# Shaping a nanobody against an HSP90-like ATPase domain

The starting design was a 113-residue nanobody that lay across a helix, strands and a loop of its target, a histidine kinase/HSP90-like ATPase domain-containing protein from a Thermoleophilaceae bacterium.

Target sequence: MPPDARPEARREASPSVALEVPAGAEFEPLVRLVLGGVGARAEMALEDLDDLQLAVERLLAEAASDGRTRLTCDVRPGSVRTRVGPLRADVIATALQGDEPPPEELGLRRVLETVVDSFGVEPDADRVDDNVVVVLEKRVRDA

Starting nanobody: DVQLQASGGGSVQAGGSLRLSCVASQNISSFLFMGWYRQVPGSQRERVALINHENIEYAGSVEGRFTISRDNAKNSIYLQMNNLKPEDSAVYYCRALYLRLYWGQGTQVTVSS

Here is the predicted structure of the unmutated complex.
């Protein structure tokens, strides 16, 4: 009797999880811990959680802006959606649209294409500025 | 090098409709996002609608009344604005992200009661 409890549990107990911390390597363990908790709640396979954590860590390492980090995670039917920002728009745009790095270097676009199911870019703030948010979609395997 | 040209503004009575167009000078299929913003004098620009490869999003104040769409063959996005209200009066701008952020020039929308 393994019911598919995900839909009901998510509907009842699945609000957005948000984290805001100073940017920097000293806060990376807290980001990882929060993503681990989200992954556990979504019943995400360890490999998929590792993939999501790598994507988030690469985005922050490459393009974090203004010394602060915000993550928002939504556990949705069959997936986890993660918003990562503020990120510098020019850095993200160049990484995703510019020339590929040499094959021996694993560039941001290649990482994201490999480790998440899809991603998109949105403006970050209500204010008009030069930051963006990257939205990551990672499917939950038993969905 | 990307040019965005917005048009379609004008004056209309409350309850009326307008359709804004924004034409890009190059292929928009490679843009990371495009969107519509508006500005009332004395305020900052605010997002009205956003379209990227995955999603469309609207400001709460326009949801259900406005529709953003994209035509890649014409390198254009549109904003269909229905059931217009006086508070929708503003200068409307299109915006895009490709290798940097770009703005179009504004087009004025005036809704009279």
């Amino acid at each position: 009797m393994p019911p598919d409890a995900r839909p009901e549990a998510r509907r009842e107990a699945s609000p957005s999880v948000a984290l805001e911390v100073p940017a920097g390597a000293e806060f990376e363990p807290l980001v990882r811990l929060v993503l681990g908790g989200v992954g556990a709640r979504a019943e995400m396979a360890l490999e998929d959680l590792d993939d999501l954590q790598l994507a988030v860590e690469r985005l922050l390492a490459e393009a974090a802006s203004d010394g602060r980090t915000r993550l928002t995670c939504d556990v949705r039917p069959g997936s986890v959606r993660t918003r990562v920002g503020p990120l510098r728009a020019d850095v993200i745009a160049t990484a995703l649209q510019g020339d590929e790095p040499p094959p021996e270097e694993l560039g941001l676009r290649r990482v994201l294409e490999t480790v998440v199911d899809s991603f998109g870019v949105e403006p970050d703030a209500d204010r008009v500025d030069d930051n963006v948010v990257v939205v990551l979609e990672k499917r939950v395997r038993d969905a | 090098d990307v040019q965005l040209q917005a048009s379609g503004g004008g004056s209309v009575q409350a309850g009326g409709s307008l359709r804004l167009s924004c034409v890009a000078s190059q292929n928009i299929s490679s843009f990371l996002f495009m969107g519509w913003y508006r500005q009332v004098p004395g305020s900052q620009r605010e997002r009205v609608a956003l379209i990227n490869h995955e999603n469309i999003e609207y400001a709460g104040s326009v949801e259900g009344r406005f529709t953003i769409s994209r035509d890649n063959a014409k390198n254009s996005i549109y904003l269909q604005m229905n059931n217009l209200k006086p508070e929708d009066s503003a200068v409307y701008y299109c915006r895009a992200l490709y290798l940097r952020l770009y703005w179009g020039q504004g087009t004025q929308v005036t809704v009279s009661s």

Every structure and outcome here reflects a computer model's reading of the interface, with nothing measured at the bench. Residues are numbered sequentially along each chain, without an antibody numbering scheme.

All three binding loops took part. In CDR1, Leu32 and Phe33 covered the target's helix around Ala93 and its strand from Val121 to Pro123. In CDR2, Leu50 and Asn52 met that strand, while Glu57 formed a salt bridge with target Arg83. CDR3 reached the helix and the loop around target Asp129, and framework residues Tyr37 and Trp103 rested against target Val128.

Each mutant was compared with its parent, the best design up to that point.

## Leu32Val

With Leu32Val in CDR1, the binder was predicted to underperform the parent. Leucine had bridged target Ala93, Leu96 and Gln97 in the helix and Val121 in the strand. Valine kept only Gln97 and Val121, probably because it was too short to fill the space. Binder Phe33 also lost contact with target Glu122, and binder Arg95 lost its hydrogen bond to target Asp129.

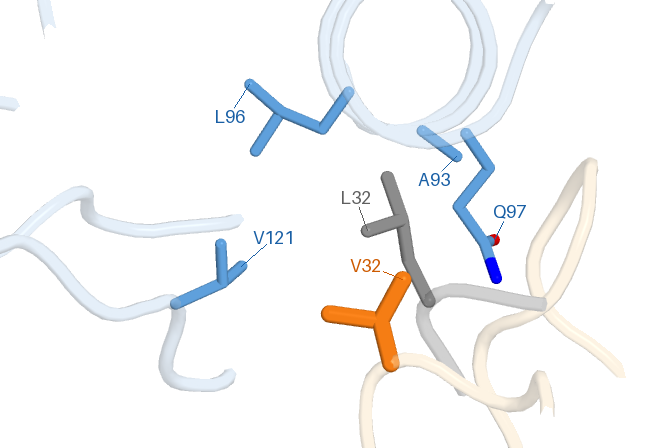
Leu32Val, with the old side chain in gray, the new one in orange, and target Ala93, Leu96, Gln97 and Val121 in blue. In every panel, a dashed line is a polar contact in that particular model; only those that persist from model to model count as bonds in the text.

## Ser30Asn and Leu97Gln

As far as predicted binding went, pairing Ser30Asn in CDR1 with Leu97Gln in CDR3 was highly detrimental. The backbone of Ser30 had hydrogen-bonded to target Gln97, and Leu97 had rested on target Ala93. The mutant could not be placed reliably. A polar amide may have suited alanine's methyl group poorly, though either change could have contributed.

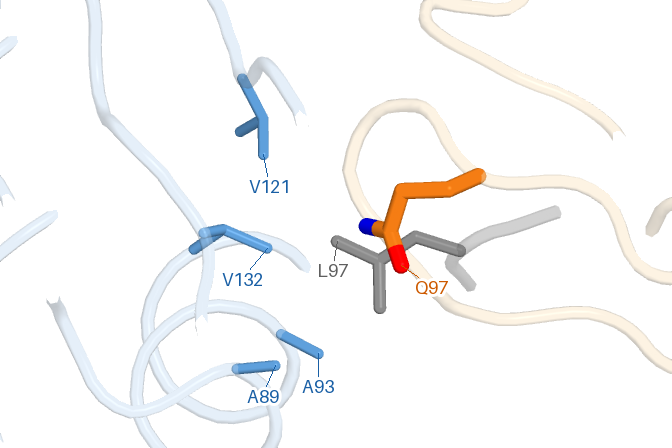
Leu97Gln beside target Ala89, Ala93, Val121 and Val132.

## Asn55Leu and Tyr98His

For Asn55Leu in CDR2 with Tyr98His in CDR3, the model indicated impaired binding. Asn55 had only grazed target Arg81, whereas leucine lay against target Val135. Histidine replaced tyrosine's packing against target Gln97 with a hydrogen bond, and the backbone of binder Leu99 bonded to that glutamine too. These apparent gains did not explain the decline.

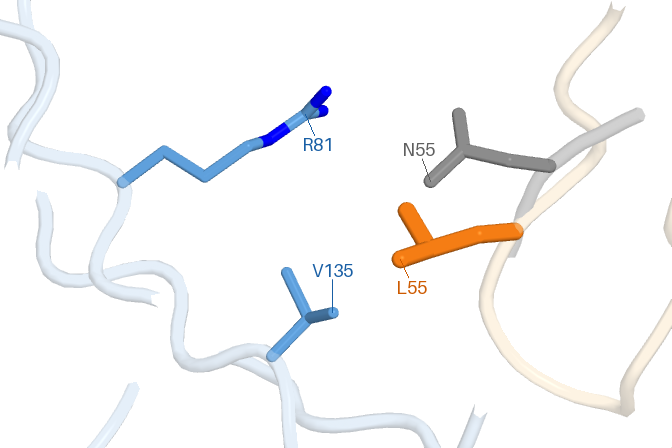
Asn55Leu with target Arg81 and Val135.

## Phe33Glu

Modeling suggested that Phe33Glu in CDR1 greatly loosened binding relative to the parent. The ring had covered target Val121, Glu122 and Pro123, and no dependable binding arrangement emerged without it. Losing that broad nonpolar face was a likely cause, perhaps compounded by repulsion from Glu122.

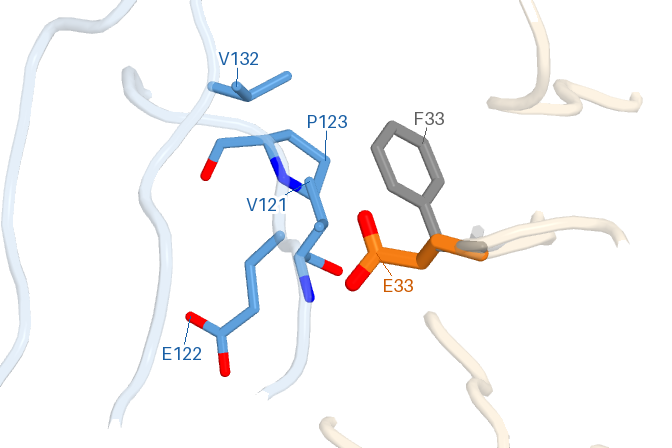
Phe33Glu laid onto the parent's pose, near target Val121, Glu122, Pro123 and Val132.

## Phe31Tyr

When Phe31Tyr was introduced into CDR1, the computed verdict was essentially no change in binding. Both rings merely brushed target Gln97, so the added hydroxyl presumably had little to gain or disturb. The parent kept its phenylalanine.

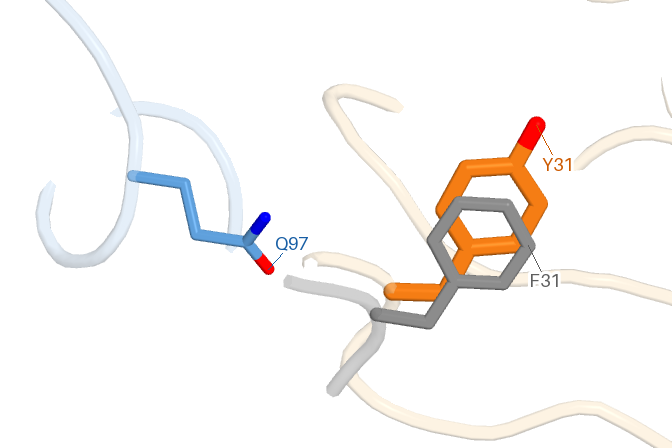
Phe31Tyr beside target Gln97.

## Ser30Asp and Leu101Val

All told, the mutant carrying Ser30Asp and Leu101Val was predicted to bind far more weakly. In the parent, the Ser30 backbone bonded to target Gln97, and Leu101 in CDR3 lay against target Ala89 and Asp130. The mutant's position was uncertain. Valine's shorter reach or the extra negative charge near an acidic surface could have been responsible, but the two were not separated.

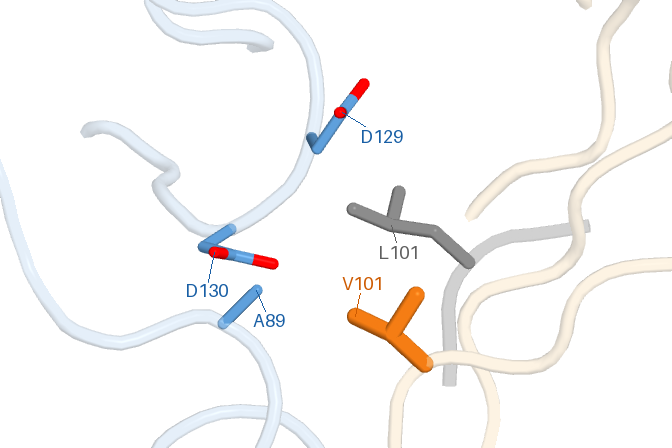
Leu101Val with target Ala89, Asp129 and Asp130.

## Leu97Ala

With Leu97Ala included, the binder was expected to fall far short of the parent. Trimming away most of the side chain that had met target Ala93 left no trustworthy pose. Leucine's nonpolar bulk therefore seemed more important than its modest contact implied, whether for filling the interface or for supporting CDR3.

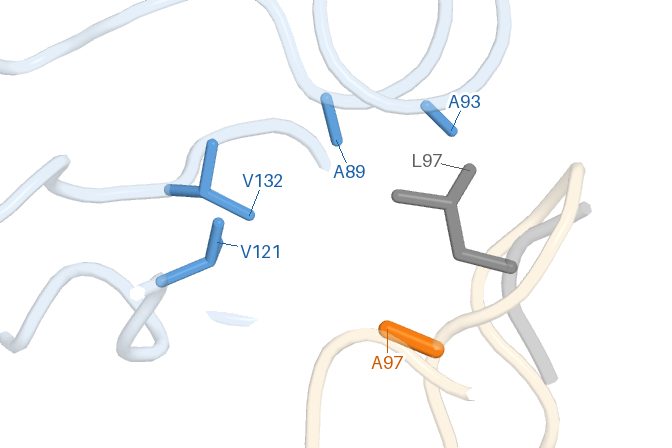
Leu97Ala with target Ala89, Ala93, Val121 and Val132.

## Arg95Met and Leu97Val

For modeled binding, the CDR3 pair Arg95Met and Leu97Val was severely damaging. Arg95 had hydrogen-bonded to the backbone of target Asp129 while Leu97 met target Ala93, and the mutant found no convincing placement. Methionine's side chain cannot donate that bond, and valine is shorter than leucine, so either loss might have mattered.

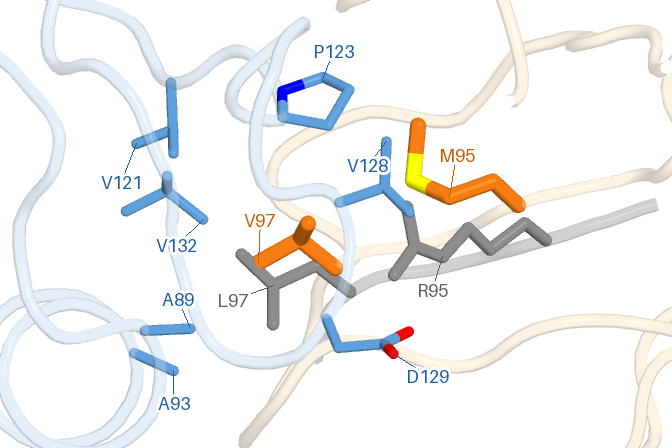
Arg95Met and Leu97Val among target residues including Ala93, Val128, Asp129 and Val132.

## Asn52Tyr

The model's answer for Asn52Tyr in CDR2 was sharply impaired binding. Asparagine had hydrogen-bonded to the backbone of target Val121, and with tyrosine the complex became uncertain. A small amide can pair closely with an exposed strand edge, a geometry that the bulky ring probably could not reproduce.

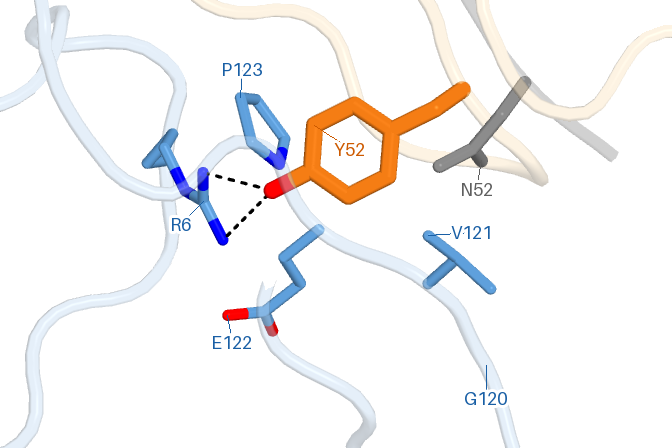
Asn52Tyr near target Arg6, Gly120, Val121, Glu122 and Pro123.

## Asn55Gly

The modeled complex suggested that Asn55Gly tightened binding. Asparagine had scarcely reached target Arg81, and glycine made no consistent target contact, although binder Arg47 now met target Pro123. The benefit was probably indirect: glycine allows backbone angles that are difficult for other residues and may have let CDR2 settle more comfortably. This mutant became the parent.

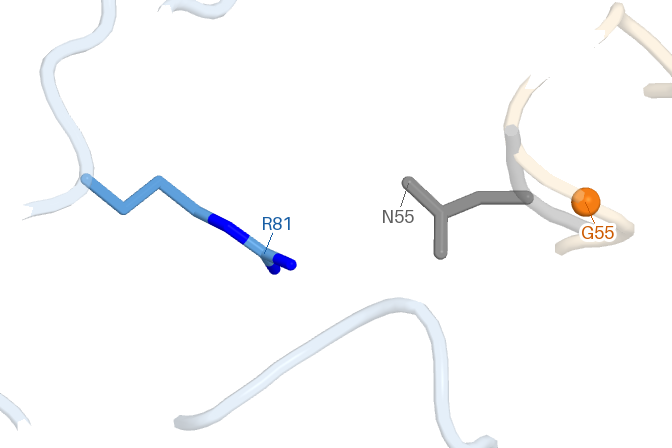
Asn55Gly with target Arg81.

## Leu97Phe

When Leu97Phe was introduced, the predicted verdict was weaker binding. The ring reached beyond target Ala93 to Ala89, Val121 and Val132, and binder Glu54 gained hydrogen bonds to target Ser118 and the Phe119 backbone. However, binder Leu32 lost target Ala93, binder Arg47 lost target Pro123, and binder Arg95 shifted its bond from the backbone of target Asp129 to that of Val128. The larger ring may have won its contacts by displacing its neighbors.

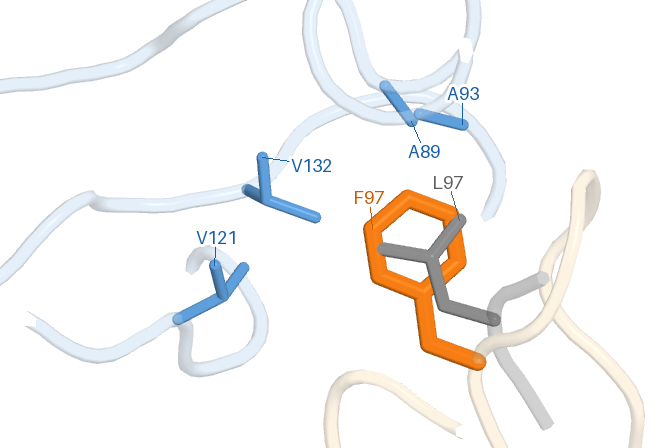
Leu97Phe among target Ala89, Ala93, Val121 and Val132.

## Glu57Gln

Overall, the Glu57Gln mutant was predicted to bind more strongly. In this parent, the CDR2 glutamate sat close to target Glu122, and its original salt bridge with target Arg83 was no longer evident. Glutamine, similar in size but neutral, hydrogen-bonded to Glu122, apparently turning a repulsion into an attraction. The change was carried forward with Asn55Gly.

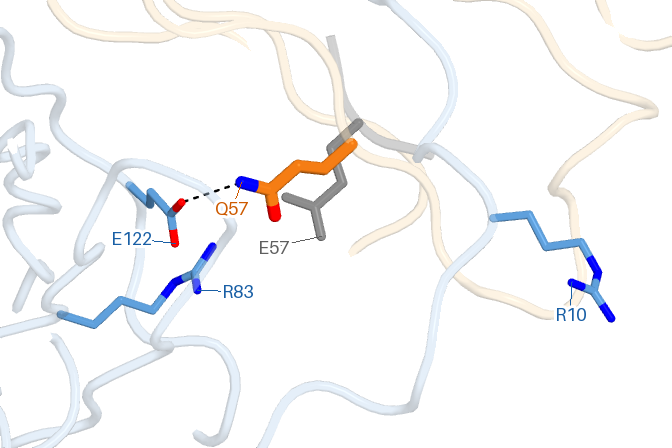
Glu57Gln with target Arg10, Arg83 and Glu122.

## Ser30Gly and Glu54Leu

With Ser30Gly in CDR1 and Glu54Leu in CDR2, the binder was expected to outbind the parent. Ser30 by now only skimmed target Gln97, as did glycine. Glu54 had lain against target Phe119 and Gly120, and leucine extended that patch to Ser118 and Val135. Better nonpolar coverage of the strands was a plausible explanation, although neither change was tried alone. Both joined the parent.

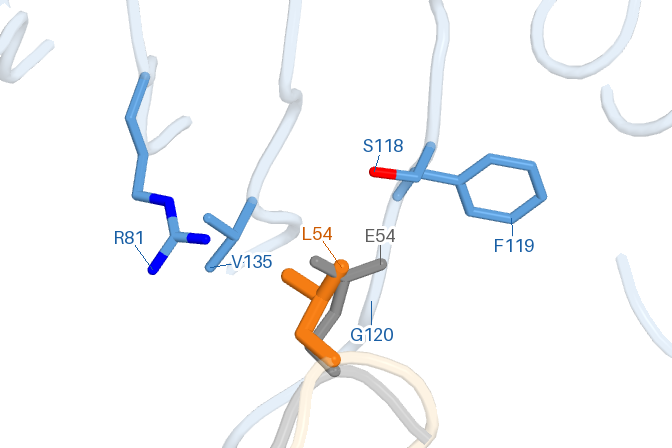
Glu54Leu with target Arg81, Ser118, Phe119, Gly120 and Val135.

## Leu32Tyr and Phe33Asp

In terms of predicted binding, Leu32Tyr with Phe33Asp was very harmful. These CDR1 neighbors had together covered target Ala93, Leu96, Gln97 and the stretch from Val121 to Pro123. The mutant had no reliable placement. Tyrosine may have crowded the helix, while aspartate replaced a ring with a negative charge near target Glu122, but their shares of the loss were unknown.

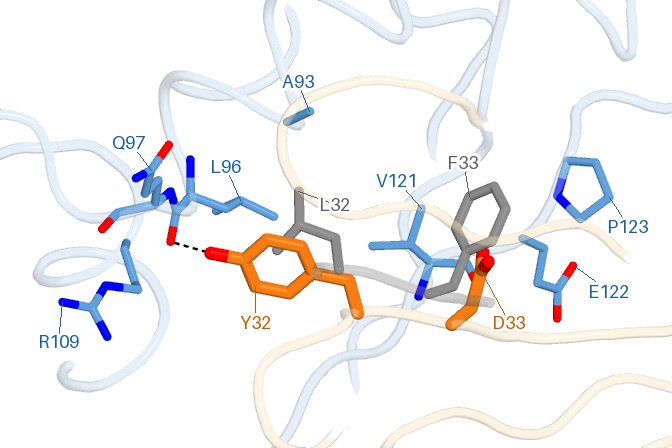
Leu32Tyr and Phe33Asp with target residues including Ala93, Leu96, Gln97, Val121, Glu122 and Pro123.

## Leu101Arg

For Leu101Arg in CDR3, the model reported greatly impaired binding. Arginine stayed against target Asp130 and even formed a salt bridge with it, but gave up leucine's contact with target Ala89. Binder Arg95 also lost its bond to the backbone of target Asp129. Charged groups must shed water to pair, so the new bridge probably repaid little of what was lost.

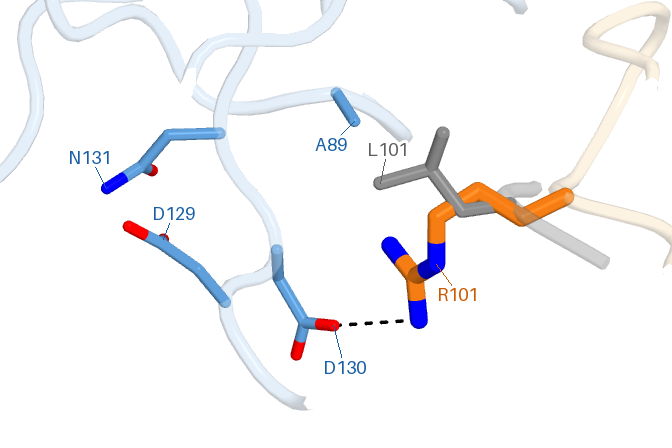
Leu101Arg with target Ala89, Asp129, Asp130 and Asn131.

## Phe33Leu

The computed complex pointed to much looser binding with Phe33Leu. Leucine still touched target Val121, Glu122 and Pro123, so the contact partners alone did not explain the drop. The position seemed to need the breadth or flatness of an aromatic ring as well as nonpolar character.

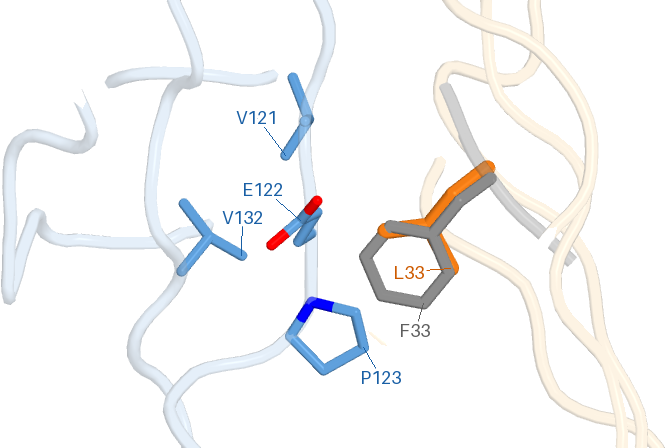
Phe33Leu beside target Val121, Glu122, Pro123 and Val132.

## Phe33Arg

Once Phe33Arg was introduced, the prediction was a severe loss of binding. The ring's seat on target Val121, Glu122 and Pro123 gave way to an uncertain pose. A positive charge might have complemented Glu122, yet both charges fared badly here, suggesting that the missing ring was the common problem.

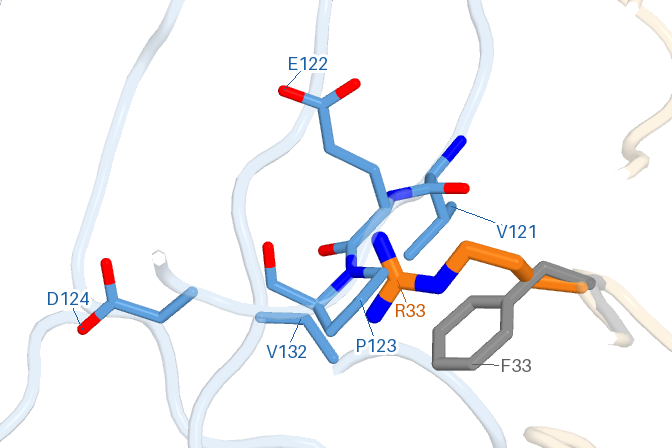
Phe33Arg laid onto the parent's pose, near target Val121, Glu122, Pro123, Asp124 and Val132.

## The final design

The best design combined Ser30Gly, Glu54Leu, Asn55Gly and Glu57Gln. It was predicted to bind far better than the starting nanobody, and its interface was modeled with confidence.

Final sequence: DVQLQASGGGSVQAGGSLRLSCVASQNISGFLFMGWYRQVPGSQRERVALINHLGIQYAGSVEGRFTISRDNAKNSIYLQMNNLKPEDSAVYYCRALYLRLYWGQGTQVTVSS

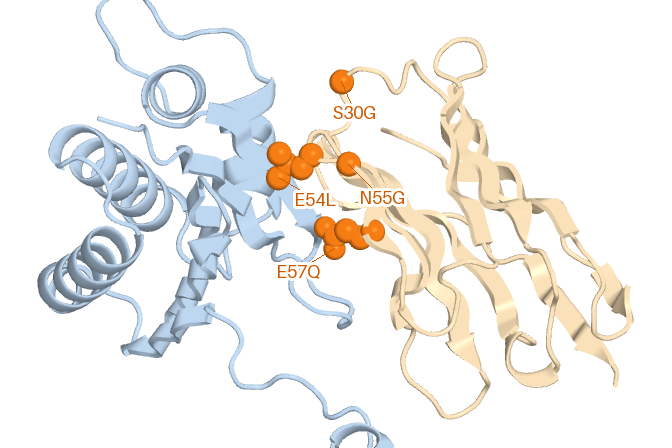
The final complex, with the target in pale blue, the binder in pale orange and the side chains that differ from the start as orange spheres.

## What this target wants from a binder

The predictions favored a closely fitted nonpolar core: binder Leu32 between the target's helix and strand, Phe33 over target Val121 to Pro123, Leu97 on target Ala93, and Leu101 against target Ala89 and Asp130. Size appeared critical, since leucine at binder position 97 outperformed both alanine and phenylalanine. Around this core, the best design kept hydrogen bonds from binder Asn52 and Arg95 to the target backbone at Val121 and Asp129, respectively, though Arg95 was never changed alone.

Every predicted gain involved CDR2. The favored residues there were glycine at 55, a neutral hydrogen-bonding amide at 57 facing target Glu122, and leucine at 54 across the target's strands, the last supported only in combination with Gly30.

The predictions argued against shrinking the core side chains, replacing the ring at binder position 33, putting a bulky residue at 52, or trading the leucine at 101 for a salt bridge. Extra contacts were an unreliable guide, especially when they came at the expense of the existing fit.